Fitting a minibinder to a helix-and-loop site on L-fuculose phosphate aldolase

This site on L-fuculose phosphate aldolase, from Gammaproteobacteria, poses the problem of a mostly polar surface. A phenylalanine and a proline lie among acids, bases and amides that water already serves well, and a binder has to compensate for whatever hydration it strips away. Every structure and change in binding described here comes from computation, and none has been measured.

The target sequence is: MEWRKERGQLIAALHGMDSAQLSPGASGNASVKTADGGMLISATGQVAAHARPLDLVYIDAKGKTGDGQLKPSSEWRMHWQIYQDHPSAGGIVHCHSRFATVLACQRRSIPAFHYMVAIAGGDSIPCAPYALYGSEALSQEVSRTLFERKACLLANHGQIAYNSDPVKALSLAKEVEALAANYYYSLQNGGPTLLSEQEMRDVLSQYANYGCQK

The starting minibinder, 73 residues long, is: MILSDEEVRRIIAAAESPEELLEELKRAGELAAATGDPLVLEAFMKKAARGLSRAGKPGLFDQFREIYYALRQ

Here is the predicted structure of the unmutated complex.
């Protein structure tokens, strides 16, 4: 079986999406980059909890699936576009997690209401403009938005996160959902007090050093 | 040499026209591309995206993105 390591990472991320309740039914999808410039992605209709290595669909660097495979997720173009535009991306998680979707349906970004917003690489988690699911237009809007951050909401749709591998992308998606939930409840309870620009700069500076052992 | 976020913001602030801004960003992108490392070019592209957004010029990012695609060839 080709890409055994990548398949293992992607299966772990798909099962983790189910365990974290980010992917009810078959609504979410995830992918992993392959060393030849292609990707492995969940199949259309895949229930995350039941994903097996042989159920994953390979798409090459030219965007071709080849014969004899299951149909890839109907949202595969969005994943492929991110890998094309973002060489540092090695894994992607997309889901319709509840609170991220609530904010996305309001076309609302997540501002600096909590210091952990920095995990996406800045002082906000933006909401990409609306485009039809599965469309080229959606792929372009999402990939553009992800030049600013490693995660974003998709207007009237859900969330998407990328990282160096799909397990780390899952970790980011879980944090986005937690932030979305806390932000939603803060809005219901009189609204949050935001961190200042300087306070967020301090957080980002500390975050840049946190994982770096000198 | 990789420009910092602050250096990219200074380029954006100093430009006197959209055409000058795109030319200066293209020049910086060419230097990043000349390293041969796609991660260096990506890092520069991300700094430019953040800088243009902060400056209220997100419309110029589409034109610069086409330059980015050309530099990756």
């Amino acid at each position: 079986m080709e890409w055994r390591k990548e398949r293992g990472q992607l299966i772990a991320a798909l099962h983790g999406m189910d365990s974290a309740q980010l992917s009810p039914g078959a609504s979410g999808n995830a992918s992993v980059k392959t060393a030849d410039g292609g990707m492995l992605i969940s199949a259309t209709g895949q229930v995350a909890a039941h994903a097996r290595p042989l159920d994953l669909v390979y798409i090459d660097a030219k965007g071709k699936t080849g014969d004899g495979q299951l149909k890839p997720s109907s949202e595969w173009r969005m994943h492929w576009q991110i890998y094309q535009d973002h060489p540092s991306a090695g894994g992607i998680v997309h889901c319709h997690s509840r609170f991220a979707t609530v904010l996305a349906c309001q076309r609302r970004s997540i501002p600096a209401f909590h210091y952990m917003v920095a995990i996406a690489g800045g002082d906000s988690i933006p909401c990409a403009p609306y485009a039809l699911y599965g469309s080229e237009a959606l792929s372009q809007e999402v990939s553009r938005t992800l030049f600013e951050r490693k995660a974003c909401l998709l207007a009237n749709h859900g969330q998407i996160a990328y990282n160096s591998d799909p397990v780390k992308a899952l970790s980011l998606a879980k944090e986005v959902e937690a932030l979305a939930a806390n932000y939603y409840y803060s809005l219901q309870n009189g609204g949050p007090t935001l961190l200042s620009e300087q306070e967020m700069r301090d957080v980002l500076s500390q975050y840049a050093n946190y994982g770096c052992q000198k | 040499m990789i420009l910092s976020d602050e250096e990219v913001r200074r380029i954006i602030a100093a430009a006197e026209s959209p055409e000058e801004l795109l030319e200066e960003l293209k020049r910086a992108g060419e230097l990043a591309a000349a390293t041969g490392d796609p991660l260096v070019l990506e890092a520069f592209m991300k700094k430019a995206a953040r800088g243009l957004s902060r400056a209220g010029k997100p419309g110029l990012f589409d034109q610069f993105r086409e330059i980015y695609y050309a530099l990756r060839q």

The binder meets the target with its third and fourth helices. Helix 3 lies along the target's H86, P87 and S88 loop and reaches its F147 and E148, while helix 4 faces the target's Q84, D85, R144 and F147. Each mutant is made from the running best, which at first is the starting design.

1. Following F64->L, this binder is predicted to bind the target more strongly. Position 64 is on helix 4, but neither the phenylalanine nor the leucine keeps up any contact with the target, so the interface offers no direct explanation. The smaller, more flexible side chain may let the helix settle better against the rest of the binder. L64 is carried forward.

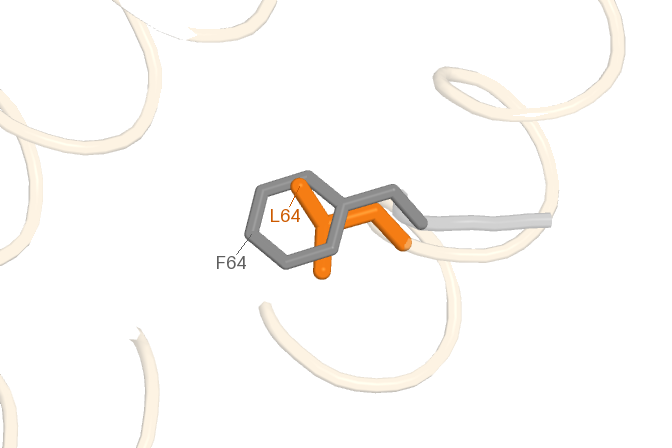
The binder's F64->L site, with the old side chain gray and the new one orange; target residues, blue in these close-ups, are too distant to appear here. The close-ups each come from a single predicted structure, whose polar contacts are dashed; a bond that most other predictions lack is treated as absent in the text.

2. The L39->W mutant is expected to show much weaker binding than the running best. On helix 3, L39 rests against the target's P87 and S88. Tryptophan reaches the same residues, while the binder's neighboring P38 loses touch with P87. I suspect the indole is too bulky to sit comfortably against this loop, and it finds no new partner in return. L39 stays.

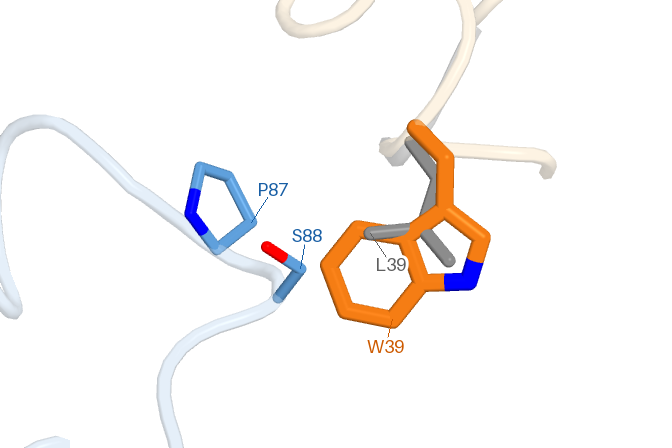
L39->W beside the target's P87 and S88.

3. Modelling P38->E suggests essentially unchanged binding to the target. Glutamate at this helix 3 position leans on the target's P87, as proline does, so the contact does not seem to require a ring. Over on helix 4, the binder's R65 loses its salt bridge to the target's D85 without evident cost. With nothing gained, P38 is retained.

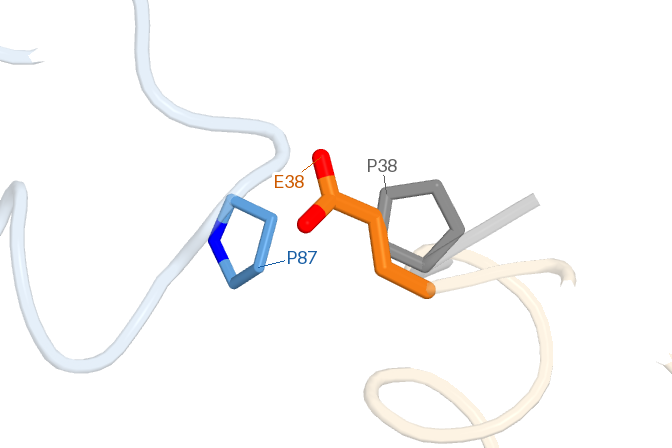
P38->E next to the target's P87.

4. Benchmarked against the running best, the E42->M mutant ranks far lower for predicted binding. From helix 3, E42 fits against the target's H86, P87 and S88, hydrogen bonding to both the backbone and the side chain of S88. Methionine has similar reach but no carboxylate to accept those bonds, and the mutant cannot be placed reliably on the target. That suggests the glutamate anchors the binder to the loop, and it is kept.

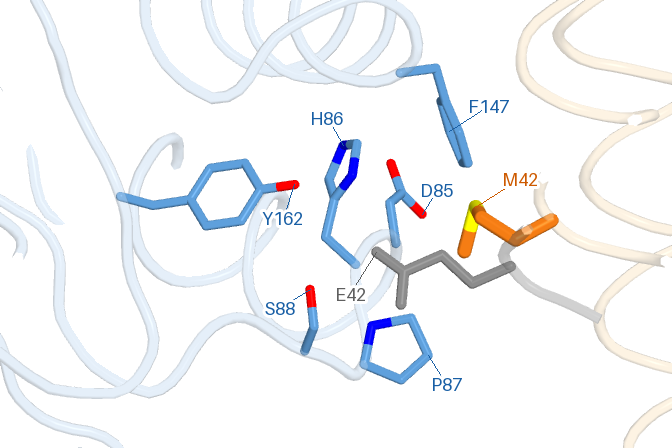
E42->M with the target's D85, H86, P87, S88, F147 and Y162.

5. The A43->R mutant, set against the running best, is computed to be a roughly equivalent binder. Although position 43 adjoins E42 on helix 3, neither alanine nor arginine engages the target in a lasting way, so the added bulk and charge probably go into solvent. The binder's P38 again parts from the target's P87, which argues that this loss alone does not account for the result with W39. A43 remains.

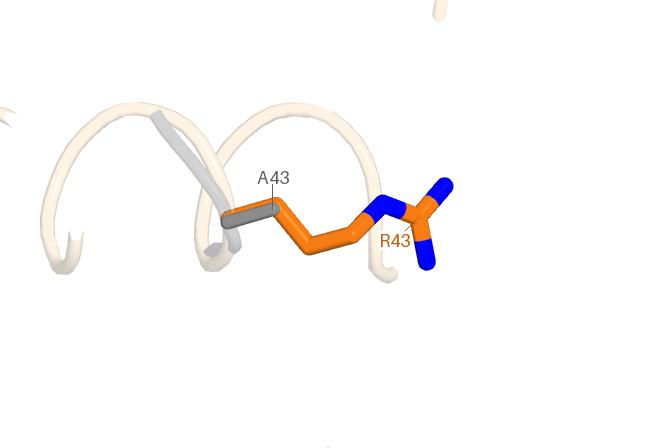
The binder's A43->R site, with no target residue near enough to draw.

6. For the R65->N mutant, the predicted binding affinity declines. R65 extends from helix 4 to form a salt bridge with the target's D85, hydrogen bond to Q140 and lie against R144. The much shorter asparagine only grazes the target's R144 and F147, and the binder's F61 comes away from F147. New hydrogen bonds from the binder's K46 to the target's H86 and L146 backbone do not make up the difference. Since the P38->E mutant sheds the D85 bridge harmlessly, arginine's reach and packing may matter more than that one charge pair. R65 is kept.

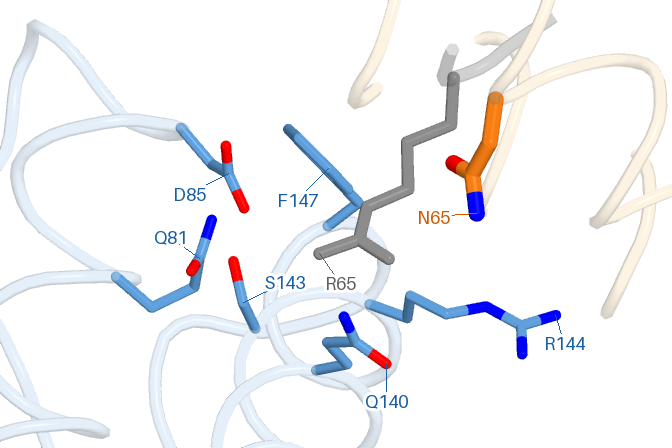
R65->N among the target's Q81, D85, Q140, S143, R144 and F147.

7. Following E42->F, the binder is expected to hold the target far more weakly. A phenyl ring cannot reproduce the glutamate's hydrogen bonds to the target's S88, and no convincing bound arrangement emerges. A flexible nonpolar side chain and an aromatic one now fare alike, which points to the missing polar group as the common cause. E42 stays in place.

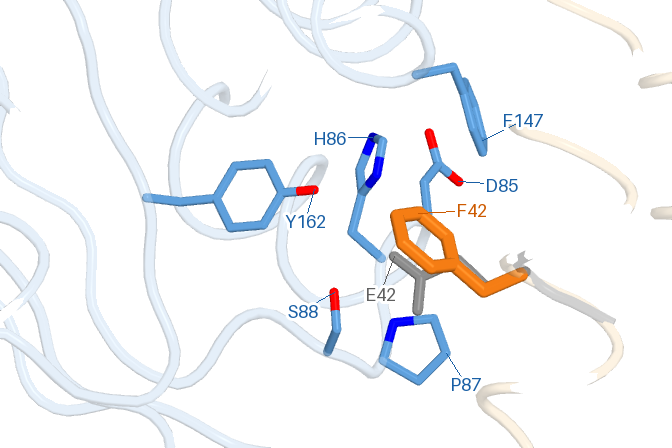
E42->F, with the mutant laid onto the earlier design's pose, near the target's D85, H86, P87, S88, F147 and Y162.

8. The E23->A mutant is expected to show binding on par with the running best. Position 23 belongs to helix 2, outside the binding face, and has no persistent target contact with either side chain. Trimming this glutamate therefore takes nothing directly from the interface, in contrast to replacing E42. The mutation is not carried forward.

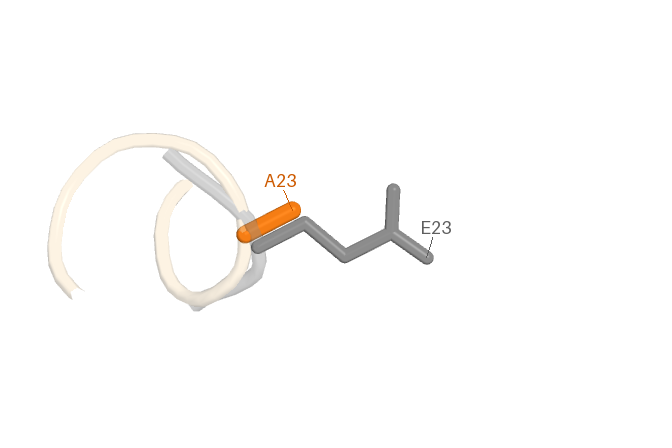
The binder's E23->A site, with no target residue within drawing distance.

9. Modelling K46->M suggests much poorer binding to the target. K46, on helix 3, lies against the target's F147, and in some of the modelled complexes, including the starting one, it also hydrogen bonds to the target's Y162. Methionine could plausibly mimic lysine's hydrocarbon stretch, yet the mutant finds no well-defined position on the target. I infer that the terminal amine matters, through its charge, its hydrogen bonding or both. K46 is retained.

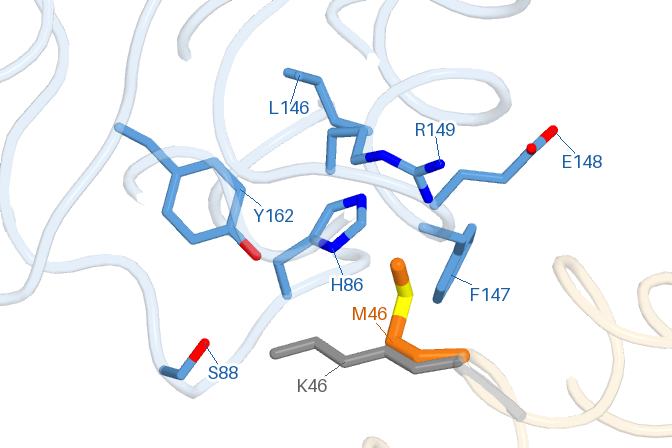
K46->M, with the mutant superimposed on the earlier design's pose, near target residues including H86, F147, E148 and Y162.

10. Compared with the running best, the F61->E mutant ranks lower for predicted binding. The ring of F61, on helix 4, sits against the target's R144 and F147. Glutamate gives up that packing and brings a negative charge close to the target's E148. The binder shifts, losing its salt bridges from D62 to the target's R144 and from R65 to the target's D85, as well as the contact of its R50 with E148. In exchange, its K46 hydrogen bonds to the target's H86 and its A49 meets E148. Lost packing and charge repulsion probably both contribute, and F61 stays.

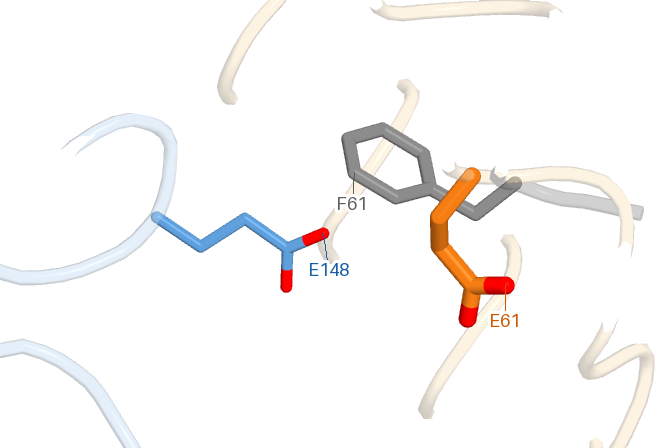
F61->E and the target's E148, with the old binder laid onto the new pose.

11. The P58->R mutant, set against the running best, is modelled as about an equal binder of the target. At this helix 4 position, a backbone hydrogen bond to the target's R144 gives way to a salt bridge with its E148. The binder's F61 moves from the target's F147 to E148, and its R65 lets go of the target's D85. The gains and losses appear to cancel, a reminder to judge a new salt bridge together with whatever it displaces. P58 is kept.

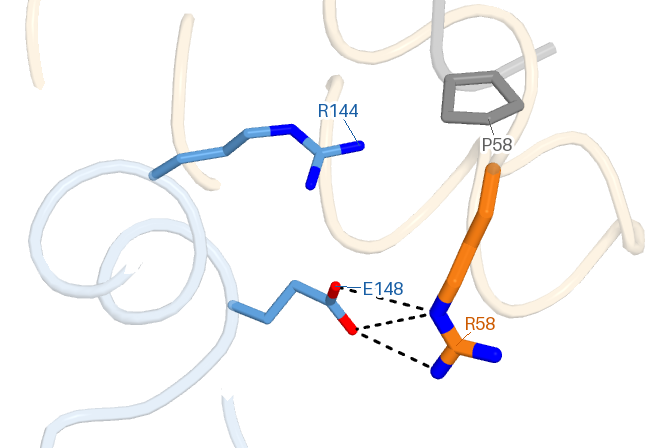
P58->R with the target's R144 and E148.

12. For the V8->I mutant, the computed binding affinity improves. Position 8 is on helix 1, and neither residue makes a sustained contact with the target, so the contacts do not explain the gain. Isoleucine keeps valine's branching and adds one carbon, which might fill space within the binder and steady the helices that do bind. I8 joins L64 in the running best.

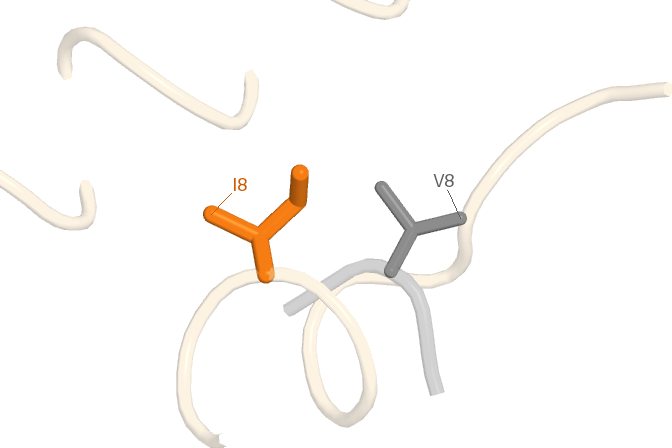
The binder's V8->I site, with no target residue close enough to show.

13. Following K46->Y, this binder is predicted to bind much more weakly. In the running best, the lysine lies on the target's F147 and hydrogen bonds to its Y162. Tyrosine offers a ring for the first job and a hydroxyl for the second, but the complex can no longer be modelled with confidence. A rigid, neutral hydrogen bond donor seems a poor substitute for a flexible, charged one. K46 remains.

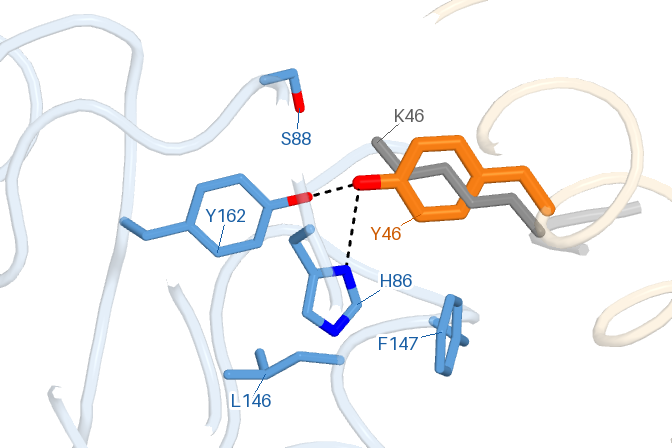
K46->Y among the target's H86, S88, L146, F147 and Y162.

14. The S53->E mutant is predicted to show weaker binding than the running best. Here S53, on helix 3, only brushes the target's E148. Glutamate makes fuller contact with that residue, and the binder's A49 now touches it too. The extra contact sets one acid against another, however, and the likely cost in repulsion and lost hydration outweighs it. This echoes F61->E, which also puts a carboxylate near E148. S53 is retained.

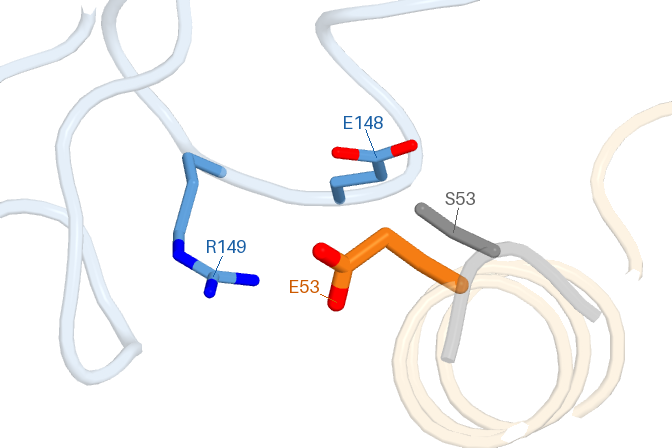
S53->E beside the target's E148 and R149.

15. Modelling Y69->R suggests better binding to the target. From helix 4, Y69 touches the target's D85 and hydrogen bonds to it. Arginine makes that pairing a salt bridge and also hydrogen bonds to the target's Q140, while the binder's R65 gives up a hydrogen bond to the same glutamine. As the Q140 bond in effect changes hands, the charge match with D85 is the likeliest source of the gain. R69 is carried forward.

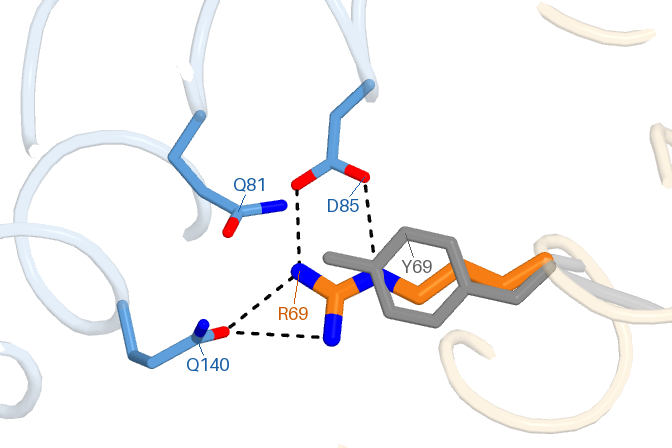
Y69->R with the target's Q81, D85 and Q140.

16. Benchmarked against the running best, the K46->W mutant ranks far lower for computed binding. Lysine's contact with the target's F147 and its hydrogen bond to Y162 have no identifiable replacements, because the placement of the mutant is too uncertain to read. The indole may crowd the site, but the slender methionine also fares badly, so loss of the amine best fits all three substitutions. K46 stays.

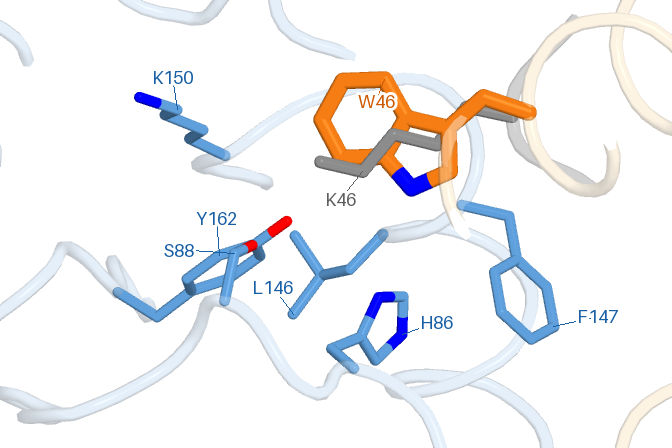
K46->W among the target's H86, S88, L146, F147, K150 and Y162.

17. The Y68->H mutant, set against the running best, is predicted to be a much weaker binder. Y68, on helix 4, spans two parts of the site, touching the target's D85 and F147 while hydrogen bonding to the D85 backbone. With histidine, no dependable binding geometry is found. The smaller, more polar ring probably cannot both reach that backbone and cover F147, though this mutant does not separate the two roles. Y68 is kept.

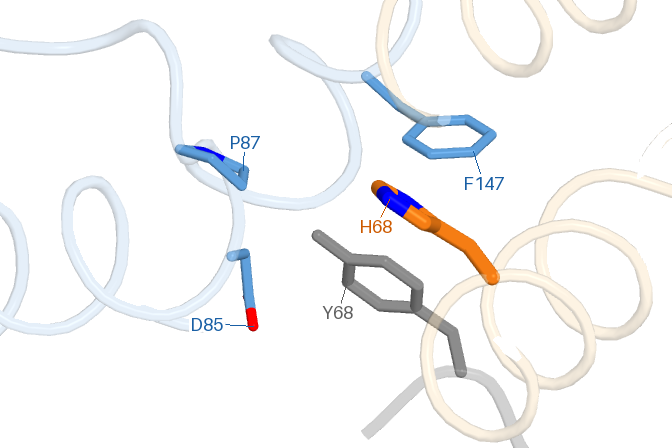
Y68->H with the target's D85, P87 and F147.

The overall best design carries V8->I, F64->L and Y69->R. It is predicted to bind far better than the starting design, and its interface is modelled with confidence.

Its sequence is: MILSDEEIRRIIAAAESPEELLEELKRAGELAAATGDPLVLEAFMKKAARGLSRAGKPGLFDQLREIYRALRQ

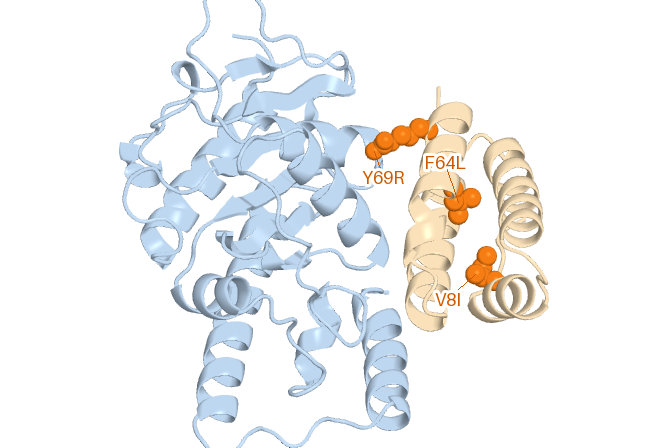
The whole final complex, with the target pale blue, the binder pale orange and the side chains from V8->I, F64->L and Y69->R as orange spheres.

The predictions favor a binder that surrounds the target's F147 with hydrocarbon and secures that patch with well-placed polar groups. The binder's M45, K46, A49, F61, R65 and Y68 supply the packing. Its most sensitive polar contacts call for glutamate at 42 to hydrogen bond to the target's S88, lysine at 46 to reach the target's Y162, and tyrosine at 68 to link the target's D85 backbone with F147. Along helix 4, the predictions prefer phenylalanine to an acid at 61, a long arginine at 65, and arginine at 69 opposite D85. The binder's D62 pairs with the target's R144 and its R72 bonds to the target's Q84 backbone, though neither is tested by mutation.

The changes to avoid, on these predictions, are nonpolar or aromatic replacements at binder positions 42 and 46, histidine at 68, tryptophan in place of the moderately sized leucine at 39, and new acids near the target's E148. Binder positions 23, 38, 43 and 58 tolerate the substitutions tried without benefiting. Beyond the contact surface, the predictions favor isoleucine at 8 and leucine at 64, possibly because they help the binder hold its binding helices in place.